The target is an OmpA family protein from Croceimicrobium.

Target sequence: MLVFFEFDSHRIQTLEAQRLFEWLDDNGNRNAQLYVLEAHADNTGPTEYNDALKLKRAETVKDFLMRQGISGRKIVIRPESEIQEQTKPDFLYRRVRIILQ

Starting minibinder sequence: MRRRLSRREYRRAMRLFFALLAVMTDEEFEEFMEAFVEWKAEKYGKPPGYDPTKEEIEEFLREKKGEEYLRAILDIEREALEEEEAQ

In silico complex, binder last:
């Protein structure tokens, strides 16, 4: 599951929150053993602000999952592999990936 | 150097992308965006990393999916905006 964000924001947009809520109710996704949250970043320009923002986005997704009843002990935040060249619209890189284990 | 979009222009495009995500799987959206980037580069000669305008996205949707589909997506966008403003 990918959760997308607006520029310079860590707020989950209304339609995206609805999509994430529906995803949790589908295919047993609420009952996973572990939820790995990968924060995506463009590392072509090193900025401490961008690093902080991607972590805030992951924390916002974690907080959402916990409000839906997922134990915080089942949720892990980790950095994703970097993309060396940005070849797609910037919107596609403003995301948190949820991986079930 | 290509001009980056204003915040207003950017936000208009993003609302349309969120409306598409409401009716697409992640895989469908990624495929759509890959096709859009190639179409935009072929048609306008713009580099792939250039942020799109809402008008560019609408044109691609109209061409690939048709006017009726575009209208349905715009309705979803409008309804979501009205709900946010009512909060």
């Amino acid at each position: 599951m990918l959760v997308f964000f607006e520029f310079d924001s860590h707020r989950i947009q209304t339609l995206e929150a609805q999509r994430l809520f529906e995803w949790l109710d589908d295919n047993g996704n609420r009952n996973a053993q572990l939820y790995v949250l990968e924060a995506h970043a463009d590392n072509t320009g090193p900025t401490e602000y961008n690093d902080a923002l991607k972590l805030k986005r992951a924390e916002t997704v974690k907080d959402f999952l916990m409000r839906q009843g997922i134990s915080g002990r089942k949720i892990v935040i980790r950095p994703e592999s970097e993309i060396q060249e940005q070849t797609k619209p910037d919107f596609l890189y403003r995301r948190v990936r949820i991986i079930l284990q | 150097m290509r001009r980056r979009l204003s915040r207003r222009e950017y936000r208009r495009a993003m609302r349309l992308f969120f409306a598409l995500l409401a009716v697409m799987t992640d895989e469908e959206f990624e495929e759509f965006m890959e096709a859009f980037v190639e179409w935009k580069a072929e048609k306008y000669g713009k580099p792939p990393g250039y942020d799109p305008t809402k008008e560019e996205i609408e044109e691609f949707l109209r061409e690939k999916k048709g006017e009726e589909y575009l209208r349905a997506i715009l309705d979803i966008e409008r309804e979501a905006l009205e709900e946010e403003e009512a909060q």

All structures and binding effects described here are computed predictions, not measurements.

## Step 1: L21W

The starting design, our first template, has no reliable placement on the target, so its helix 1 residue L21 has no assignable contacts. L21W scores below the template and is dropped. The pose remains uncertain, leaving the decline unexplained.

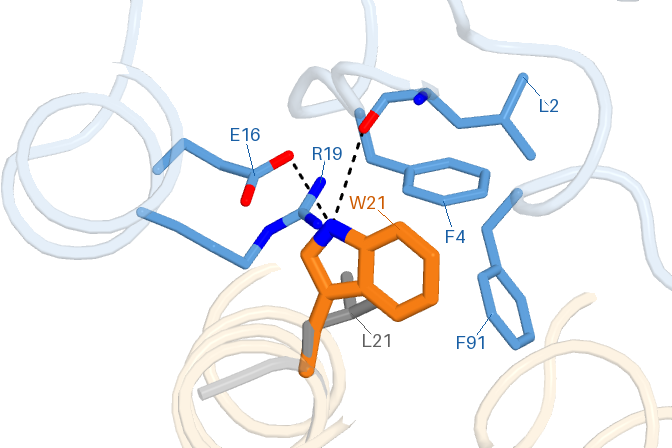
L21W with target L2, F4, E16, R19 and F91, showing the old side chain in gray, the new one in orange and target residues in blue. Throughout, dashed lines are the polar contacts of just the one model drawn; some don't hold up in repeat predictions, and the text doesn't count them.

## Step 2: R7V

R7V replaces a positive helix 1 residue, also without known partners, with a small hydrophobic one. It scores level with the template. No clear binding mode emerges, and R7 stays.

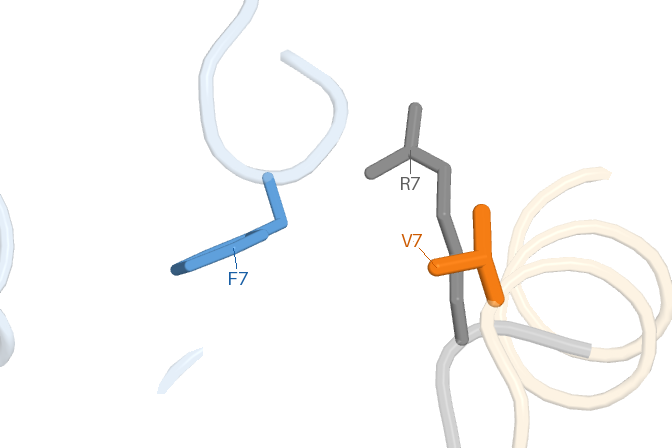
R7V with target F7.

## Step 3: F17G

F17G removes an aromatic side chain from helix 1, its contacts likewise undefined. The result is about even with the template, which keeps F17. With the binder still unplaced, this says little about the ring's value at an interface.

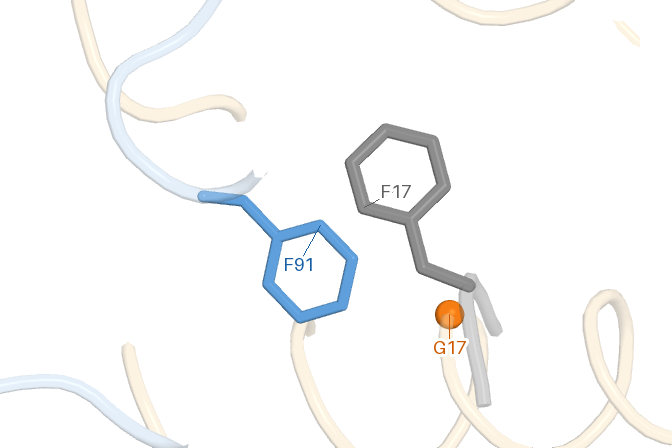
F17G with target F91.

## Step 4: M14D

M14D puts a short acid in place of a helix 1 methionine with no assignable partners. The mutant scores far above the template and replaces it.

The binder now has a well-defined pose. D14 forms a salt bridge with target R94, hydrogen-bonds to the backbone of target F7, and rests against target E6 and F91. Methionine can make neither of these strong polar links, so the carboxylate probably supplies an anchor that positions helix 1.

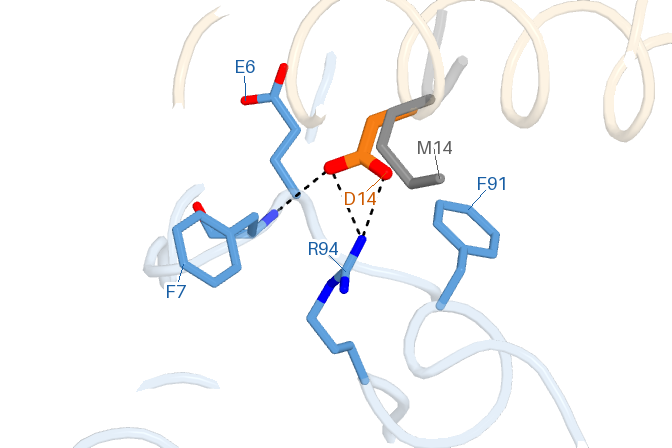
M14D with target E6, F7, F91 and R94.

## Step 5: F17V

F17V shrinks the binder side chain that now lies against target F91. It scores far below the template and is discarded. Valine still reaches F91, but binder P52 loses contact with target P89. The larger ring likely covers F91 better and supports the neighboring loop.

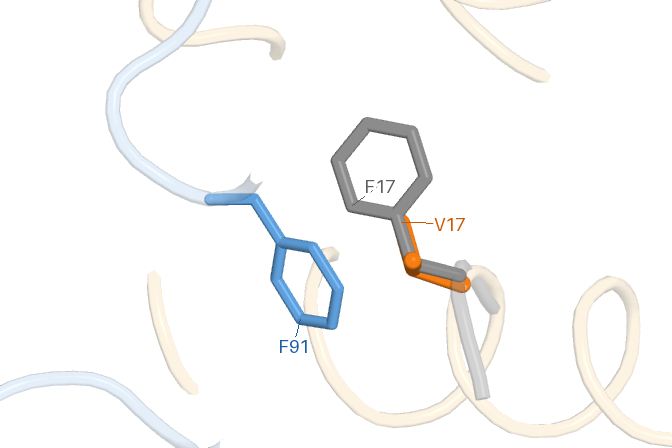
F17V with target F91.

## Step 6: R7I

R7I removes an arginine that contacts target D8 and forms a salt bridge with it. The outcome is essentially a tie, so R7 remains. Isoleucine only grazes target F7, suggesting that the salt bridge adds little to predicted binding.

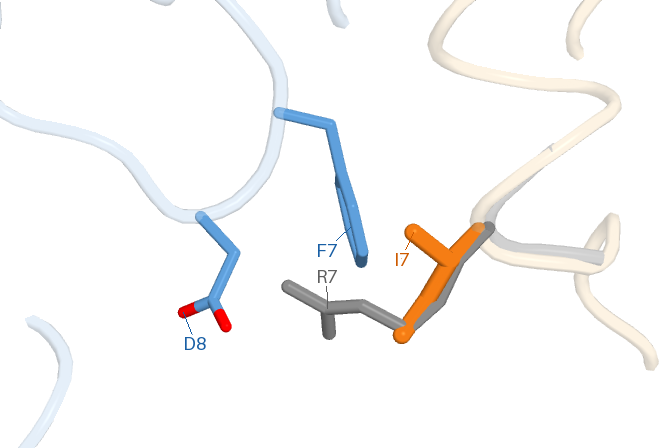
R7I with target F7 and D8.

## Step 7: A19K and L21Y

Both mutations fall in helix 1, where A19 brushes target L15 and L21 sits against target F4, R19 and F91. Together they score far below the template, and neither is kept.

Binder K19 meets target L15. Y21 contacts target F4, E16 and R19, hydrogen-bonding to the last, but leaves F91. Binder R15 gains a salt bridge to target E6, while binder F18 loses target L15 and binder D26 loses its polar links to target L2 and R19. The added bulk may displace these neighbors, though neither mutation can be blamed alone.

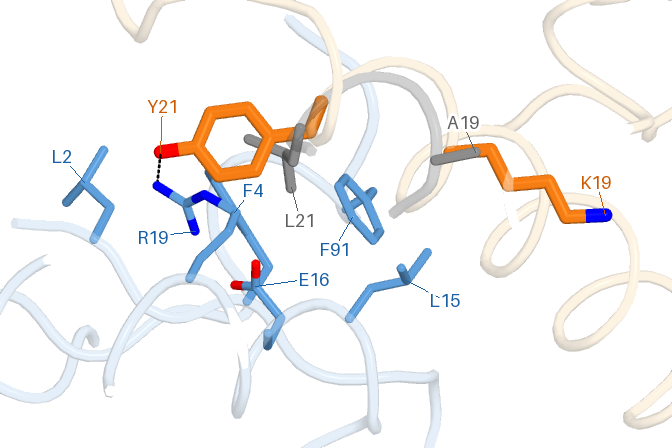
L21Y and A19K with target L2, F4, L15, E16, R19 and F91.

## Step 8: D26E

D26E lengthens a helix 2 acid that touches target L2, hydrogen-bonds to its backbone and pairs with target R19. It scores on a par with the template and is not adopted. Glutamate preserves those interactions and reaches target M1, while binder E30 loses its salt bridge to target R95. Either acid seems to fit here.

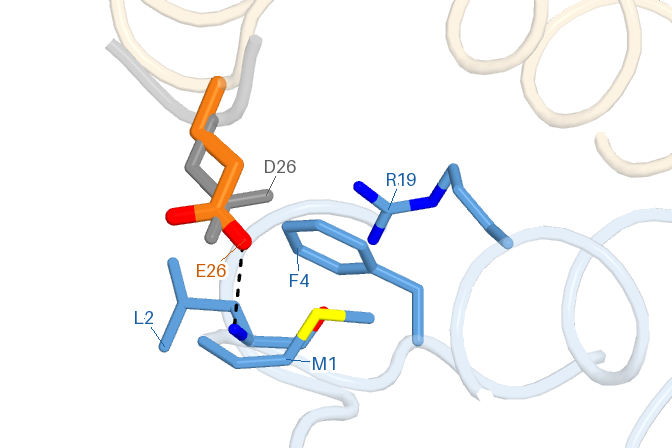
D26E with target M1, L2, F4 and R19.

## Step 9: D51T

D51T alters a binder loop residue that lies against target D90 and hydrogen-bonds to its backbone, bringing two negative charges close. The mutant scores below the template, so D51 stays. Threonine removes the repulsion and bonds to the D90 side chain, but gives up the backbone bond and the packing. Those losses apparently outweigh the relief.

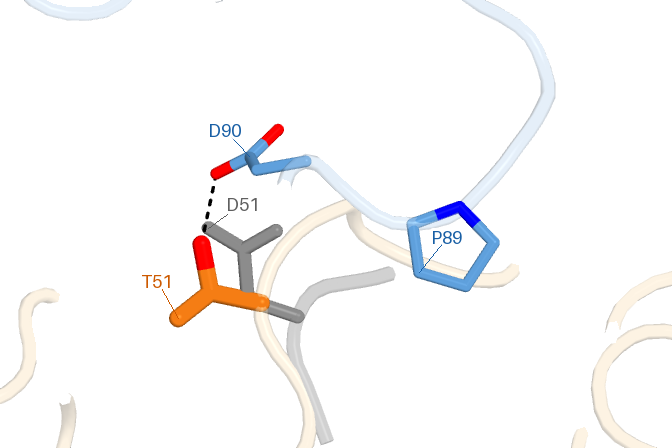
D51T with target P89 and D90.

## Step 10: I76R

I76R introduces a charge in helix 4, where isoleucine touches target L15. The design scores about the same, and the template is unchanged. Arginine finds no stable partner on the target, so this hydrophobic contact appears dispensable.

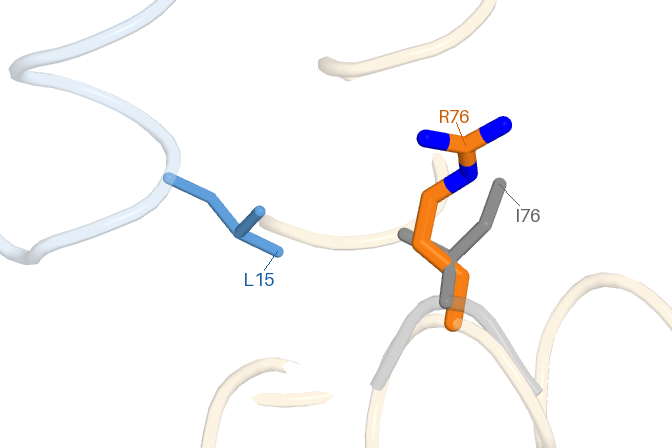
I76R with target L15.

## Step 11: F18R

F18R replaces a helix 1 ring nestled among target F4, F5, E6, Q13, L15, E16 and F91. This scores far below the template and is rejected. The binder no longer has a dependable pose. Despite the nearby glutamates, the pocket probably cannot compensate for burying a charge in place of a nonpolar ring.

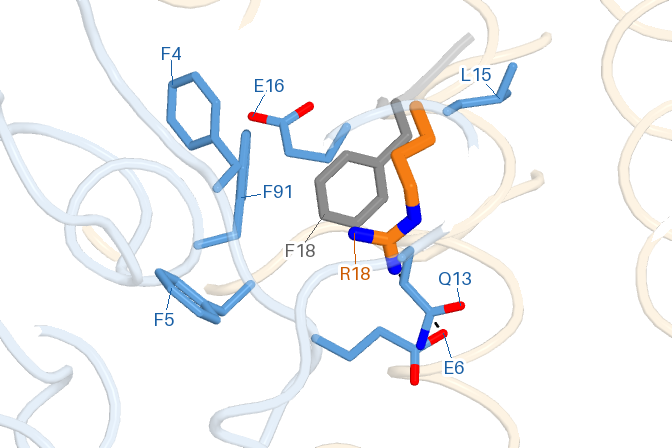
F18R with target F4, F5, E6, Q13, L15, E16 and F91.

## Step 12: F17H and D51S

F17H changes the ring resting on target F91, and D51S changes the loop residue bonded to the backbone of target D90. The pair scores below the template and is set aside.

Histidine still touches F91, while serine, like threonine, trades the backbone bond for one to the D90 side chain. Either the more polar ring or the lost backbone bond could be responsible.

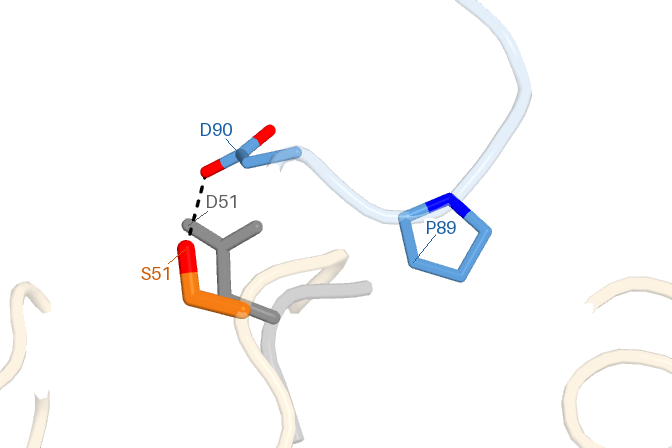
D51S with target P89 and D90.

## Step 13: E34D and A80G

E34D shortens a helix 2 acid that lies along target K88 and pairs with its charge. A80G removes a helix 4 methyl group touching target L15. The combination scores above the template, and both mutations carry forward.

D34 keeps the salt bridge without the packing, and G80 only skims target T14 and L15. Binder G49 gains a backbone-to-backbone hydrogen bond with target T87, and binder E84 gains a salt bridge with target R11. The smaller residues may let the binder settle differently, but their separate contributions are unknown.

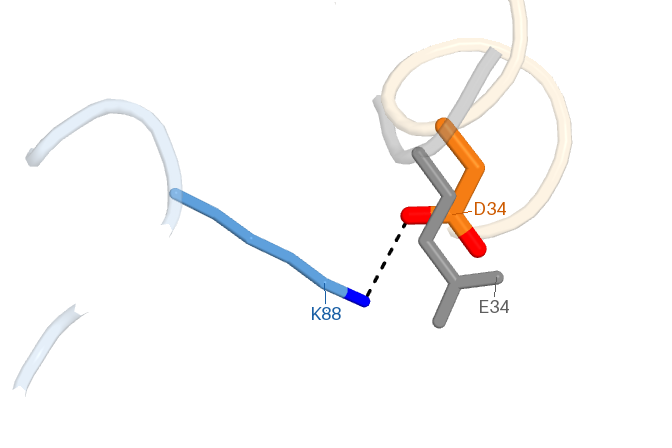
E34D with target K88.

## Step 14: F18W and I76S

F18W enlarges the ring in the pocket around target F4, L15 and F91, while I76S shrinks another partner of target L15. The result falls far below the template, and both are dropped.

Tryptophan touches the same pocket residues, and serine makes no lasting target contact. Binder F17, A22 and E30 gain packing, but binder V37 loses target P89, and binder D14 loses target E6 and its bond to the target F7 backbone. Since losing the I76 contact is tolerated in step 10, an oversized ring disturbing the anchor is plausible, though not tested alone.

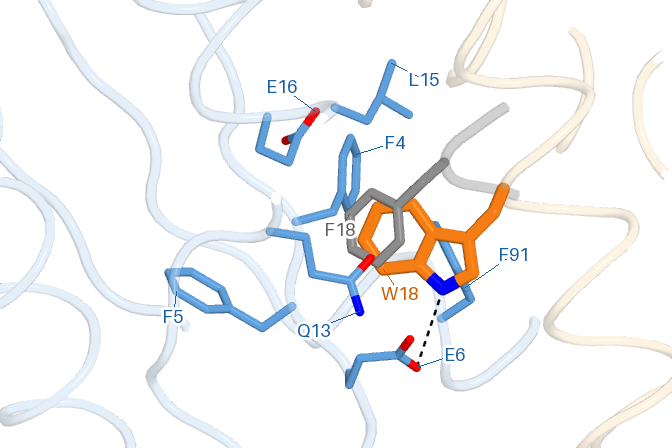
F18W with target F4, F5, E6, Q13, L15, E16 and F91.

## Step 15: Y10L and D26R

Y10L replaces a helix 1 ring lying on target F7, and D26R reverses the charge of the acid that engages target L2 and R19. This variant scores far below the template and goes no further.

L10 still meets target F7. R26 touches target L2 but has neither the backbone bond nor the salt bridge. Binder R7, R11 and R15 gain contacts, whereas binder F29, E30 and G49 lose theirs with target F4, R95 and T87, respectively. A positive charge near target R19 is a likely cost, although Y10L may contribute.

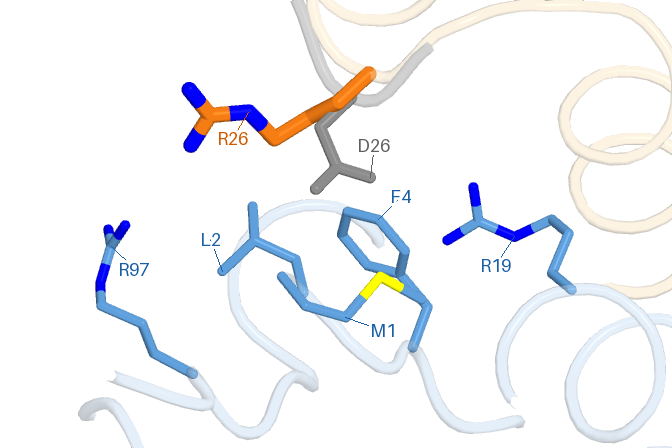
D26R with target M1, L2, F4, R19 and R97.

## Step 16: D51N

D51N converts the loop acid bonded to the backbone of target D90 into a neutral amide of similar shape. It scores above the template and takes its place.

Asparagine keeps the backbone bond, adds one to the D90 side chain and packs against that residue. Binder Y10 also gains a hydrogen bond to D90, while the salt bridge from binder E30 to target R95 disappears. Unlike threonine or serine, asparagine engages both parts of D90, which probably explains its advantage.

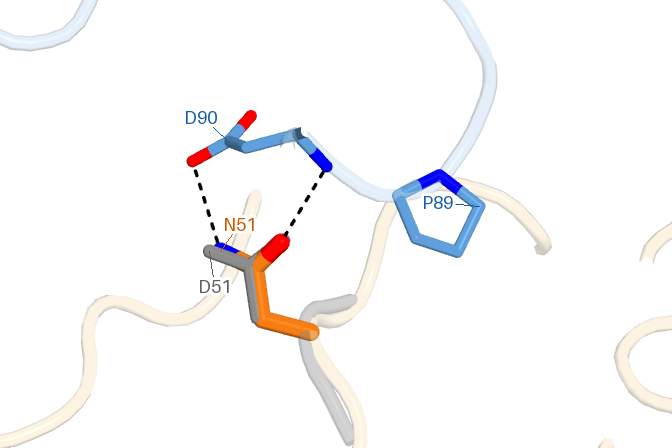
D51N with target P89 and D90.

## Step 17: F18Y

F18Y adds a hydroxyl to the ring enclosed by target F4, L15, F91 and their neighbors. The mutant scores far below the template, so F18 stays.

Tyrosine retains the pocket contacts and hydrogen-bonds to the backbone of target F4, F5 and E6, while binder E84 gains a bond to the backbone of target T14. These contacts do not explain the decline. Crowding, or the cost of stripping water from the hydroxyl, is a possibility.

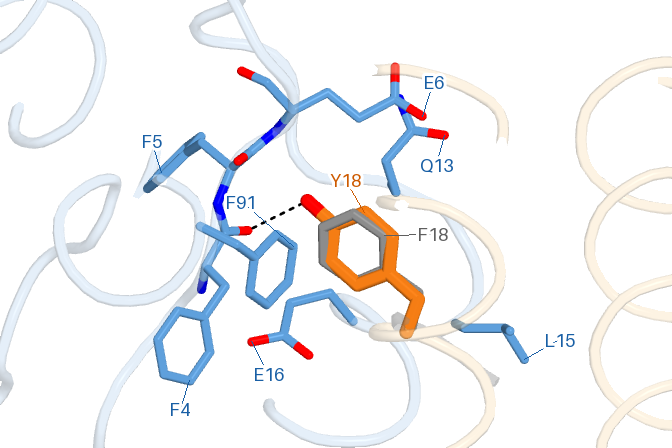
F18Y with target F4, F5, E6, Q13, L15, E16 and F91.

## The resulting design

The best design carries M14D, E34D, D51N and A80G. It scores far above the start and has a confidently predicted interface.

Final sequence: MRRRLSRREYRRADRLFFALLAVMTDEEFEEFMDAFVEWKAEKYGKPPGYNPTKEEIEEFLREKKGEEYLRAILDIEREGLEEEEAQ

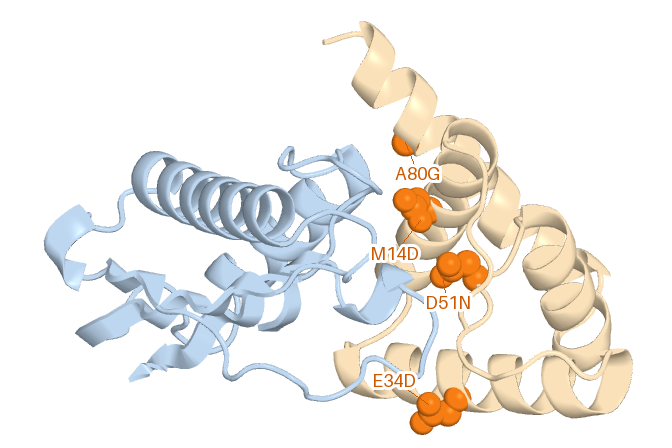
The final complex, with the target pale blue, the binder pale orange and side chains that differ from the start as orange spheres.

## What this target wants

The predictions favor a polar anchor beside a closely fitted hydrophobic patch. Aspartate at binder position 14 supplies the anchor, engaging target R94 and the F7 backbone. Phenylalanine is preferred at 18, in the pocket around target F4, L15 and F91, and at 17, against F91. Binder L21 and the untested F29, M33 and V37 extend this nonpolar surface across target F4, P89, F91 and L92.

Around that patch, the models favor either acid at binder position 26 for target R19 and the L2 backbone, and asparagine at 51 for both the backbone and side chain of target D90. Binder D34, facing target K88, and G80 are supported only as a pair. Binder positions 7 and 76 appear more tolerant.

The predictions argue against charge, a hydroxyl or probably extra bulk at 18, against valine at 17, and against sacrificing the backbone bond at 51. Less conclusively, they disfavor large aromatics at 21 and a positive charge at 26. Extra contacts alone do not ensure better predicted binding.